# Mutations in a minibinder designed against a Salvia C2 domain-containing protein

Target, a C2 domain-containing protein from Salvia: MECRKFEIILVSANNLPDVRSFGRLKVYAEVSINGEPDTSMRTTVDTDGETNPRWNFPLEYTIEEASLQNPGLVVGVKLYCERTLGDRYIGEVNISVKGLFDYGPRVENVLTYTVDGAEGGKLNILYNFGNKFLAPKLSLGMKVLDAGLKVMVQGTLFFLTEDFKDL

Starting binder, 83 residues: SEEEKFEKKAKKVEKKLLKSVKEKIKENNLNLDPDSFDVKVVDDGGKKILKMFLKKKDGSPERQVARFDFGKKDARIVLPLNL

Structure prediction before any mutation:
């Protein structure tokens, strides 16, 4: 099947709300495709920028070429404050992958998005799409999302609900 | 306090989930270091979720490999393929 690499670079964020009552605000980003936990990855934690974190952190997905024509394919970025007693959600940005692809295969200048749930907050990204390549399905482990969209998920899934029912 | 009770429950979940991850690594002969995981509890839109990430020494993105939803009591493990 024809695929492309989709790279998104989490450059920085600005003017995030300070959700901590003590210490420095330590922020990281968690990225997923269509909210699917199996596609979830996270950046390193920024410990210096507080409400203006900077990561310059690349993340990469392999996406089936046909899926790039569907406006339902969304890359989601959730921002969290790292805390000892449980990390706290700050806000999120949801971006149409088709929208990025139609805008251009890459950008030279940072794109800025408003962070939903974090009034005044901005997220700064870069992205690029690689050239088409032919990939055998067995060697890539594609996940079928809602509406038949396909993203590379390099993993074996196990459901363990019964083992945890007493917790 | 209620926070202390939740922390104790979260640690029990963490311990059990890590044990299950280690068993799946062994059973499936995966080339993964079971001591390389980082655990975080997050409040994800009002849902409390314990998430486990693969911590890599090379600075690669940390991938979520397991999760437990405290509301649904639903546990999932997704281990990277070793090709």
């Amino acid at each position: 099947m024809e695929c492309r690499k989709f790279e998104i670079i989490l450059v920085s964020a600005n003017n995030l709300p300070d959700v901590r009552s003590f210490g420095r605000l330590k922020v990281y980003a968690e990225v997923s495709i269509n909210g699917e936990p199996d596609t979830s990855m996270r950046t390193t934690v920024d410990t210096d920028g507080e409400t203006n974190p900077r990561w310059n952190f690349p993340l990469e997905y392999t996406i089936e070429e046909a899926s790039l024509q569907n406006p339902g394919l969304v890359v989601g970025v959730k921002l969290y404050c790292e805390r000892t007693l449980g990390d706290r959600y700050i806000g999120e940005v949801n971006i149409s992958v088709k929208g990025l692809f139609d805008y251009g295969p890459r950008v030279e200048n940072v794109l800025t998005y408003t962070v939903d749930g974090a009034e005044g907050g901005k997220l700064n990204i870069l992205y690029n799409f690689g050239n088409k390549f032919l990939a055998p399905k067995l060697s890539l482990g594609m996940k079928v999302l809602d509406a038949g969209l396909k993203v590379m998920v390099q993993g074996t899934l196990f459901f363990l609900t019964e083992d945890f029912k007493d917790l | 306090s209620e926070e202390e009770k939740f922390e104790k429950k979260a640690k029990k979940v963490e311990k059990k989930l890590l044990k299950s991850v280690k068993e799946k690594i062994k059973e499936n002969n995966l080339n993964l270091d079971p001591d390389s995981f980082d655990v975080k509890v997050v409040d994800d839109g009002g849902k409390k979720i314990l998430k486990m990430f693969l911590k890599k020494k090379d600075g690669s993105p940390e991938r979520q490999v397991a999760r437990f939803d405290f509301g649904k009591k639903d546990a999932r493990i997704v281990l990277p393929l070793n090709l």

The site has two parts. One is a sheet surface with adjoining loops, where the target presents Glu30, Arg42, Lys78, Tyr80, Glu82 and Asp87 to binder strands 1 and 2. The other is the target's C-terminal segment, including Phe158, Leu160 and Phe164, which lies along binder strand 4 and helix 1.

All structures and binding outcomes described here are computed predictions, and none comes from an experiment. Each design is compared with the parent sequence, the best one so far.

## Design 1: Lys40→Met/Val41→Asn/Arg63→Met/Phe68→Tyr

In binder strand 1, Lys40 forms salt bridges with target Glu82 and Asp87, and Val41 shares a backbone hydrogen bond with Asp87. In strand 3, Arg63 bonds to the backbone of target Gln154, and Phe68 rests against target Phe164.

The design scores about level with the parent sequence and is not kept. The pose shifts: Met40 loses the salt bridges, Asn41 keeps the backbone bond, Met63 meets target Met41 and Phe159, and Tyr68 meets target Leu167. New nonpolar contacts may offset the lost polar ones.

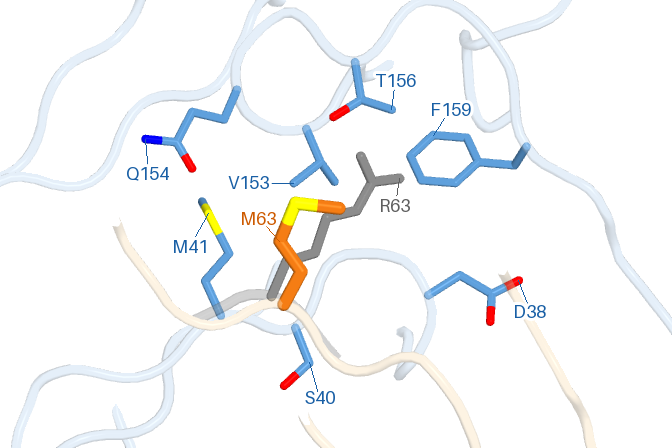
Arg63→Met near target Met41, Gln154 and Phe159, with the old side chain gray, the new one orange and target residues blue. In every panel, a dashed line is a polar contact in that particular model; the text follows the consensus of the predictions, so the two can differ.

## Design 2: Asp44→Trp

Binder Asp44, in strand 1, makes a salt bridge with target Lys78 and a hydrogen bond with Tyr80. Tryptophan here is predicted to diminish binding, and no reliable pose emerges. A bulky, neutral ring probably cannot replace the small carboxylate.

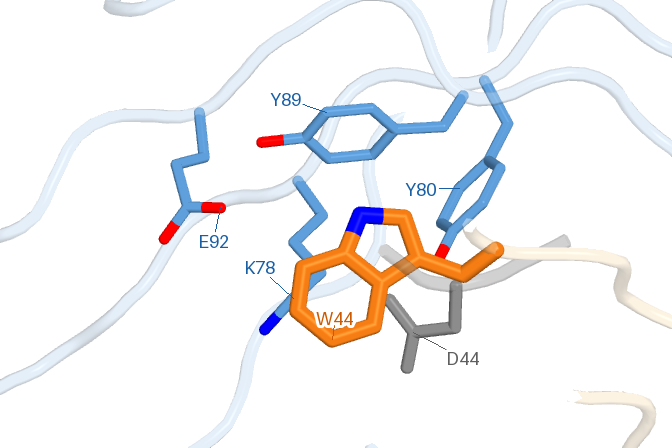
Asp44→Trp with target Lys78, Tyr80, Tyr89 and Glu92.

## Design 3: Lys51→Glu

Lys51, in binder strand 2, forms a salt bridge with target Glu30. The charge reversal scores far below the parent sequence. Its placement is uncertain, but an attractive pair would become two neighboring acids, which likely repel.

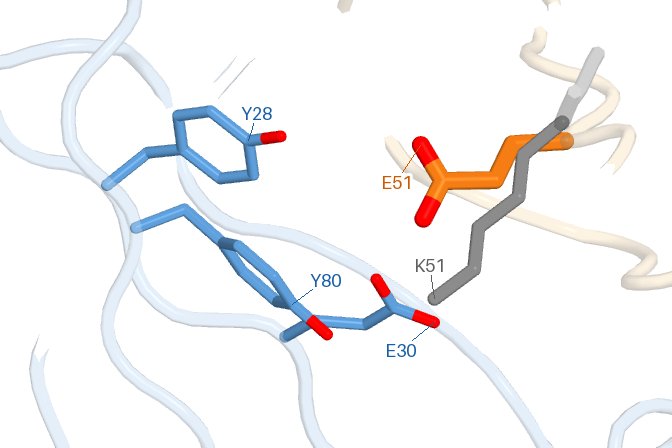
Lys51→Glu, laid onto the parent's pose, with target Tyr28, Glu30 and Tyr80.

## Design 4: Asp44→Lys

Lysine replaces the binder aspartate that engages target Lys78 and Tyr80. The mutation is predicted to diminish binding and leaves the complex poorly defined. A longer side chain may fit badly here, and this one also brings positive charge toward Lys78.

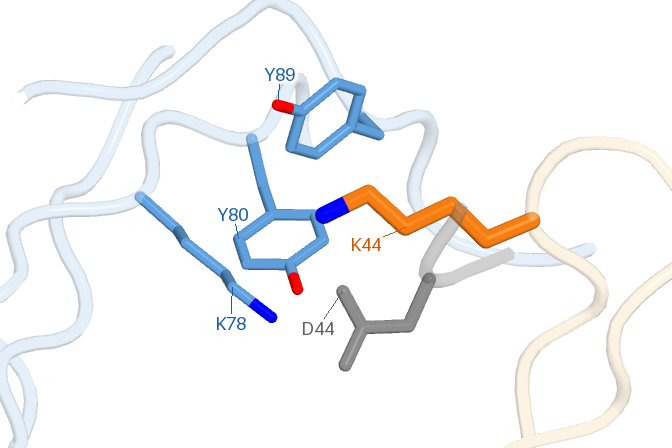
Asp44→Lys, laid onto the parent's pose, with target Lys78, Tyr80 and Tyr89.

## Design 5: Lys24→Leu

Lys24, in binder helix 1, lies against target Phe158. With leucine, the design scores below the parent sequence and has no dependable pose. Leucine would ordinarily suit an aromatic neighbor, so the original contact does not explain the loss.

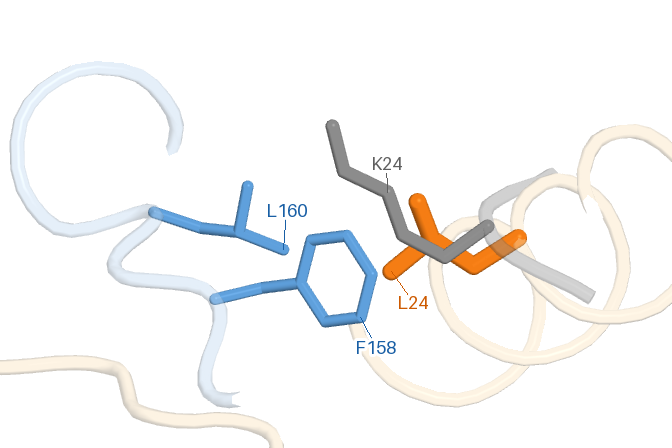
Lys24→Leu with target Phe158 and Leu160.

## Design 6: Asp43→Glu/Arg76→Asn/Val78→Ile/Pro80→Glu

Binder Asp43 pairs through its backbone with target Asp87. In strand 4, Arg76 contacts target Phe159, Val78 contacts target Asp38, Gly155 and Leu157, and Pro80 grazes target Gln154 and Gly155.

Together, the mutations are predicted to diminish binding sharply. No trustworthy complex results. Pairing of strand 4 with the target may be disturbed, although no single mutation can be blamed.

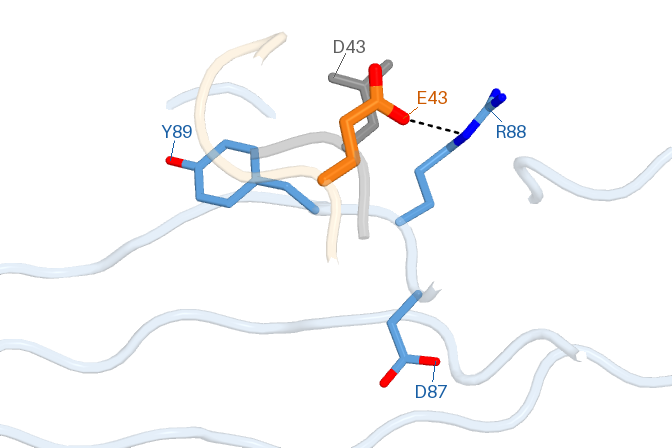
Asp43→Glu with target Asp87, Arg88 and Tyr89.

## Design 7: Val13→Ala/Arg63→Gln/Arg76→Glu/Val78→Ser

Val13, in binder helix 1, only brushes target Phe164 and Leu167. Binder Arg63 bonds to target Gln154, while Arg76 and Val78 face the C-terminal segment around Phe159 and Leu157.

This design falls far below the parent sequence in score, with its binding mode unresolved. Lost nonpolar surface and the removal of positive charge could both contribute. Like design 6, it alters binder positions 76 and 78 without isolating either.

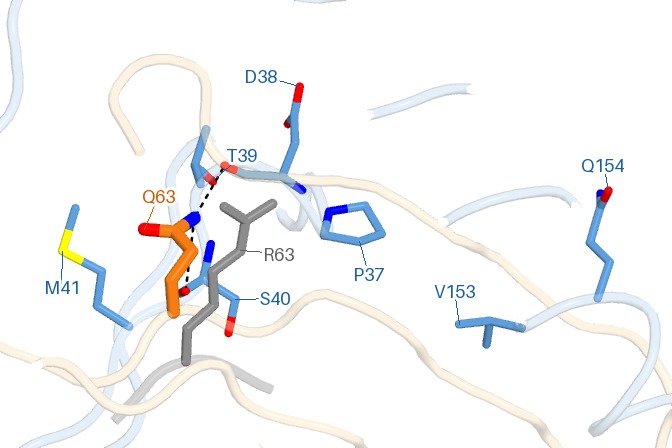
Arg63→Gln with target Asp38, Ser40, Met41 and Gln154.

## Design 8: Phe53→Trp

Phe53, in binder strand 2, sits against target Glu30 and Arg42. Tryptophan is predicted to boost binding, and this design becomes the parent sequence.

Trp53 retains both neighbors and also reaches target Ser40 and Met41. The larger ring probably covers this patch more fully. As the pose shifts, binder Val13 settles against target Phe164, and binder Arg63 trades its bond to Gln154 for contact with target Met41.

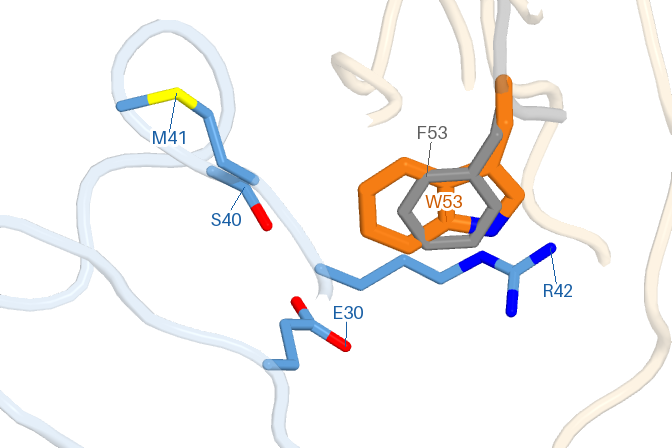
Phe53→Trp with target Glu30, Ser40, Met41 and Arg42.

## Design 9: Asp44→Glu

In the current parent sequence, binder Asp44 touches target Tyr80 and forms a hydrogen bond with it. The glutamate variant scores below that parent.

Glu44 preserves both interactions but brings its charge near target Glu30, a possible source of repulsion. Trp, Lys and Glu are all larger than Asp, suggesting that a short side chain suits this position.

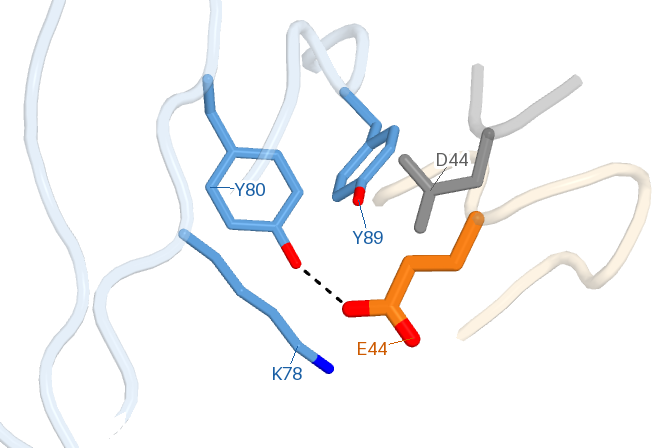
Asp44→Glu with target Lys78, Tyr80 and Tyr89.

## Design 10: Glu62→Ala

Glu62, in a binder loop, engages target Arg42 through a backbone hydrogen bond, close contact and a salt bridge. Alanine is predicted to boost binding greatly and is carried forward.

Ala62 keeps the backbone bond and the contact. The salt bridge disappears, and binder Lys55 now lies near the similarly charged Arg42, so the contacts do not explain the gain. Possibly the glutamate costs more to immobilize and strip of water than its salt bridge returns.

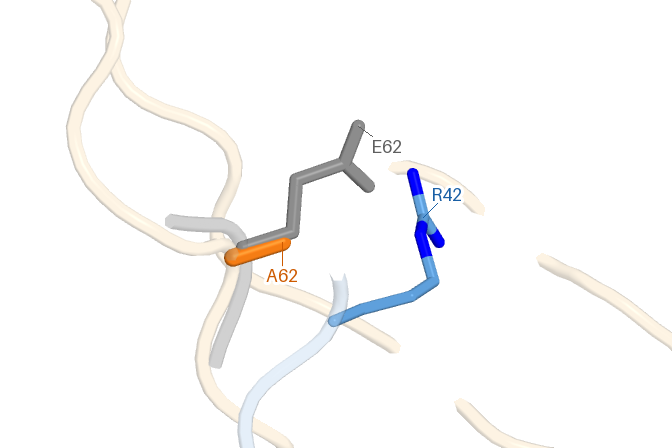
Glu62→Ala with target Arg42.

## Design 11: Glu3→Tyr

Glu3, near the start of binder helix 1, makes only glancing contact with target Leu85. Tyrosine scores below the parent sequence.

The ring merely skims target Arg83 and Leu85. Contacts appear elsewhere, including binder Leu17 with target Leu160, and offer no clear reason for the decline.

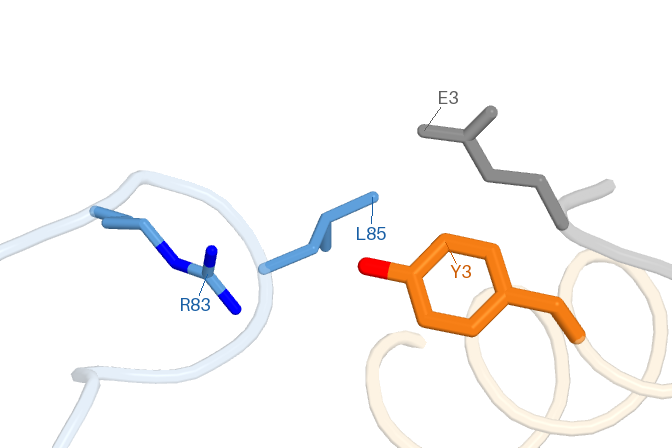
Glu3→Tyr with target Arg83 and Leu85.

## Design 12: Lys40→Arg

Binder Lys40 forms salt bridges with target Glu82 and Asp87 while lying against Tyr28 and the positively charged Arg42. Arginine alone is predicted to diminish binding.

The pose shifts, but Arg40 keeps both salt bridges and remains beside target Arg42. In this arrangement, the bulkier cation may be harder to accommodate next to another positive charge.

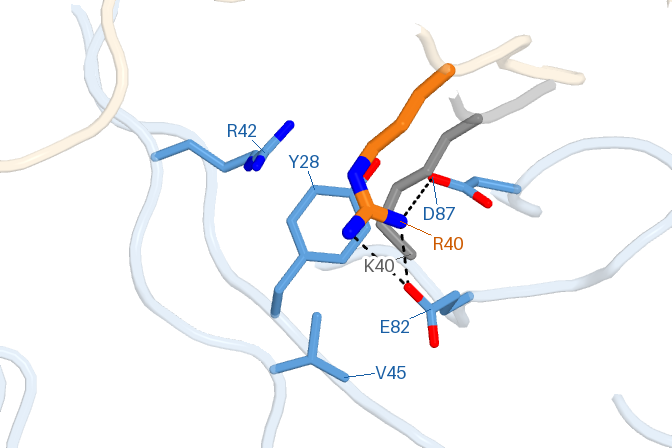
Lys40→Arg with target Tyr28, Arg42, Glu82 and Asp87.

## Design 13: Val42→Arg

Val42, in binder strand 1, rests on target Tyr80. The arginine variant scores far below the parent sequence.

Binder Arg42 gains a hydrogen bond to Tyr80 but approaches target Lys78, and repulsion likely outweighs that bond. The pose also moves, separating binder Phe68 from target Phe164 and breaking the bond from binder Lys73 to the backbone of target Leu167.

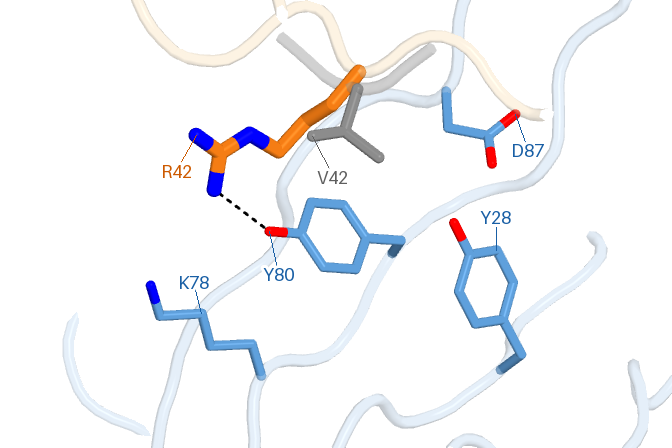
Val42→Arg with target Tyr28, Lys78, Tyr80 and Asp87.

## Design 14: Pro61→Leu/Arg63→Tyr/Gln64→Leu/Leu81→Glu

Binder loop residue Pro61 nestles against target Met41, Phe57 and Leu59. Arg63 touches Met41 and bonds to the backbone of target Asp38 and Ser40. Gln64 lightly contacts target Glu30, Pro37 and Ser40, and Leu81 lies against target Gly155 and Thr156.

The combination is predicted to diminish binding substantially. In a shifted pose, Leu61 only grazes Phe57 and Leu59, and Tyr63 keeps Met41 but loses the hydrogen bonds. Leu64 and Glu81 gain backbone bonds to target Ser40 and Gly155, respectively. The losses may outweigh these gains, but the individual effects cannot be separated.

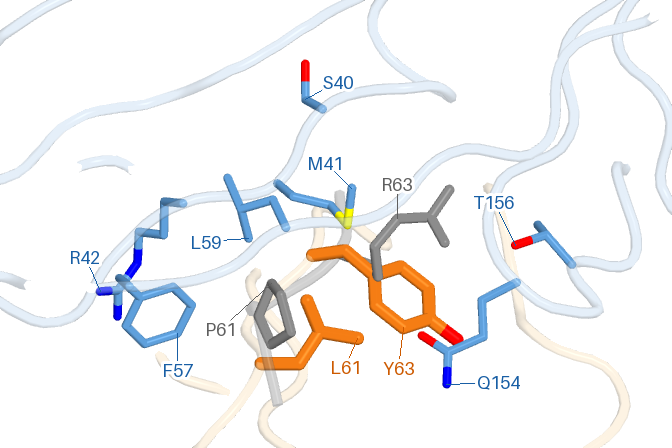
Arg63→Tyr and Pro61→Leu with target Ser40, Met41, Phe57 and Leu59.

## Design 15: Ser20→Leu/Lys40→Arg/Lys48→Phe/Phe68→Tyr

Binder Ser20, in helix 1, and Lys48, in strand 2, have no persistent target contacts. Lys40 pairs with target Glu82 and Asp87 beside Arg42, and Phe68 touches target Phe164.

This design scores above the parent sequence and replaces it. The pose shifts, with Leu20 against target Phe164 and Leu167, Tyr68 against Leu167, and Phe48 still lacking a lasting partner. Arg40 keeps its salt bridges, bonds to the backbone of target Arg83 and no longer adjoins target Arg42. Binder Lys24 gains a salt bridge with target Glu162.

Better burial of the target's C-terminal residues may help, but no mutation can be credited alone. Arg40 by itself scores lower in design 12, so its effect either depends on context or is outweighed here.

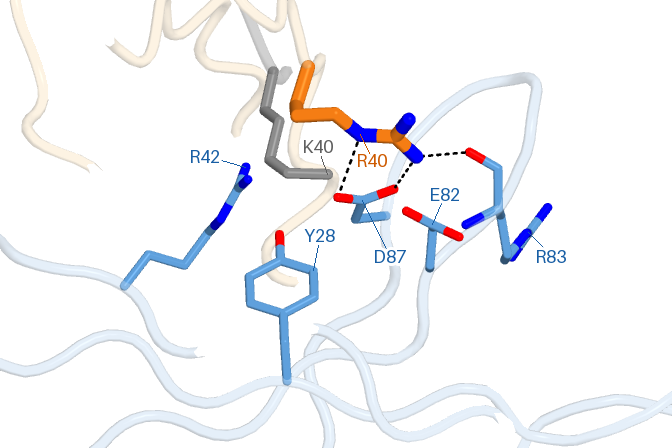
Lys40→Arg with target Tyr28, Arg42, Glu82, Arg83 and Asp87.

## Resulting sequence

Design 15, the best overall: SEEEKFEKKAKKVEKKLLKLVKEKIKENNLNLDPDSFDVRVVDDGGKFILKMWLKKKDGSPARQVARYDFGKKDARIVLPLNL

It carries Ser20→Leu/Lys40→Arg/Lys48→Phe/Phe53→Trp/Glu62→Ala/Phe68→Tyr and scores far above the starting binder, with a confidently predicted interface. Strand 4 pairs with the target in a different register: the backbone partner of binder Ala75 is now target Phe164 rather than Leu160.

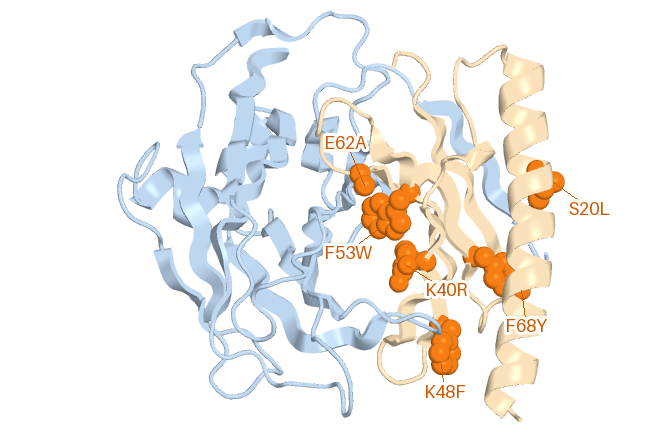
The final complex, with the target pale blue, the binder pale orange and side chains that differ from the start as orange spheres.

## What the predictions favor

At the target's sheet and loops, the predictions favor a large aromatic at binder position 53, covering target Glu30 and Ser40 through Arg42, and a small residue at binder 62 that keeps its backbone bond to Arg42. They favor lysine at binder 51 opposite target Glu30, compact valine at binder 42 against target Tyr80, and short aspartate at binder 44. The best design also has a cation at binder 40 for target Glu82 and Asp87, and Pro61 against target Met41, Phe57 and Leu59.

Along the C-terminal segment, the favored arrangement combines backbone pairing by strand 4 with hydrophobic cover of target Phe159, Leu160, Phe164 and Leu167. Binder Leu17, Leu20, Tyr68, Ile77, Val78, Leu79 and Leu81 supply that cover, while Lys24 and Arg76 meet nearby target acids. Support for Leu20 and Tyr68 comes only from combined mutations.

The predictions disfavor acids near target Glu30, cations near target Lys78, larger residues at binder 44, and leucine at binder 24. Both multiple mutants that alter binder Arg76 and Val78 also score poorly. A salt bridge or an added hydrogen bond does not by itself ensure better predicted binding.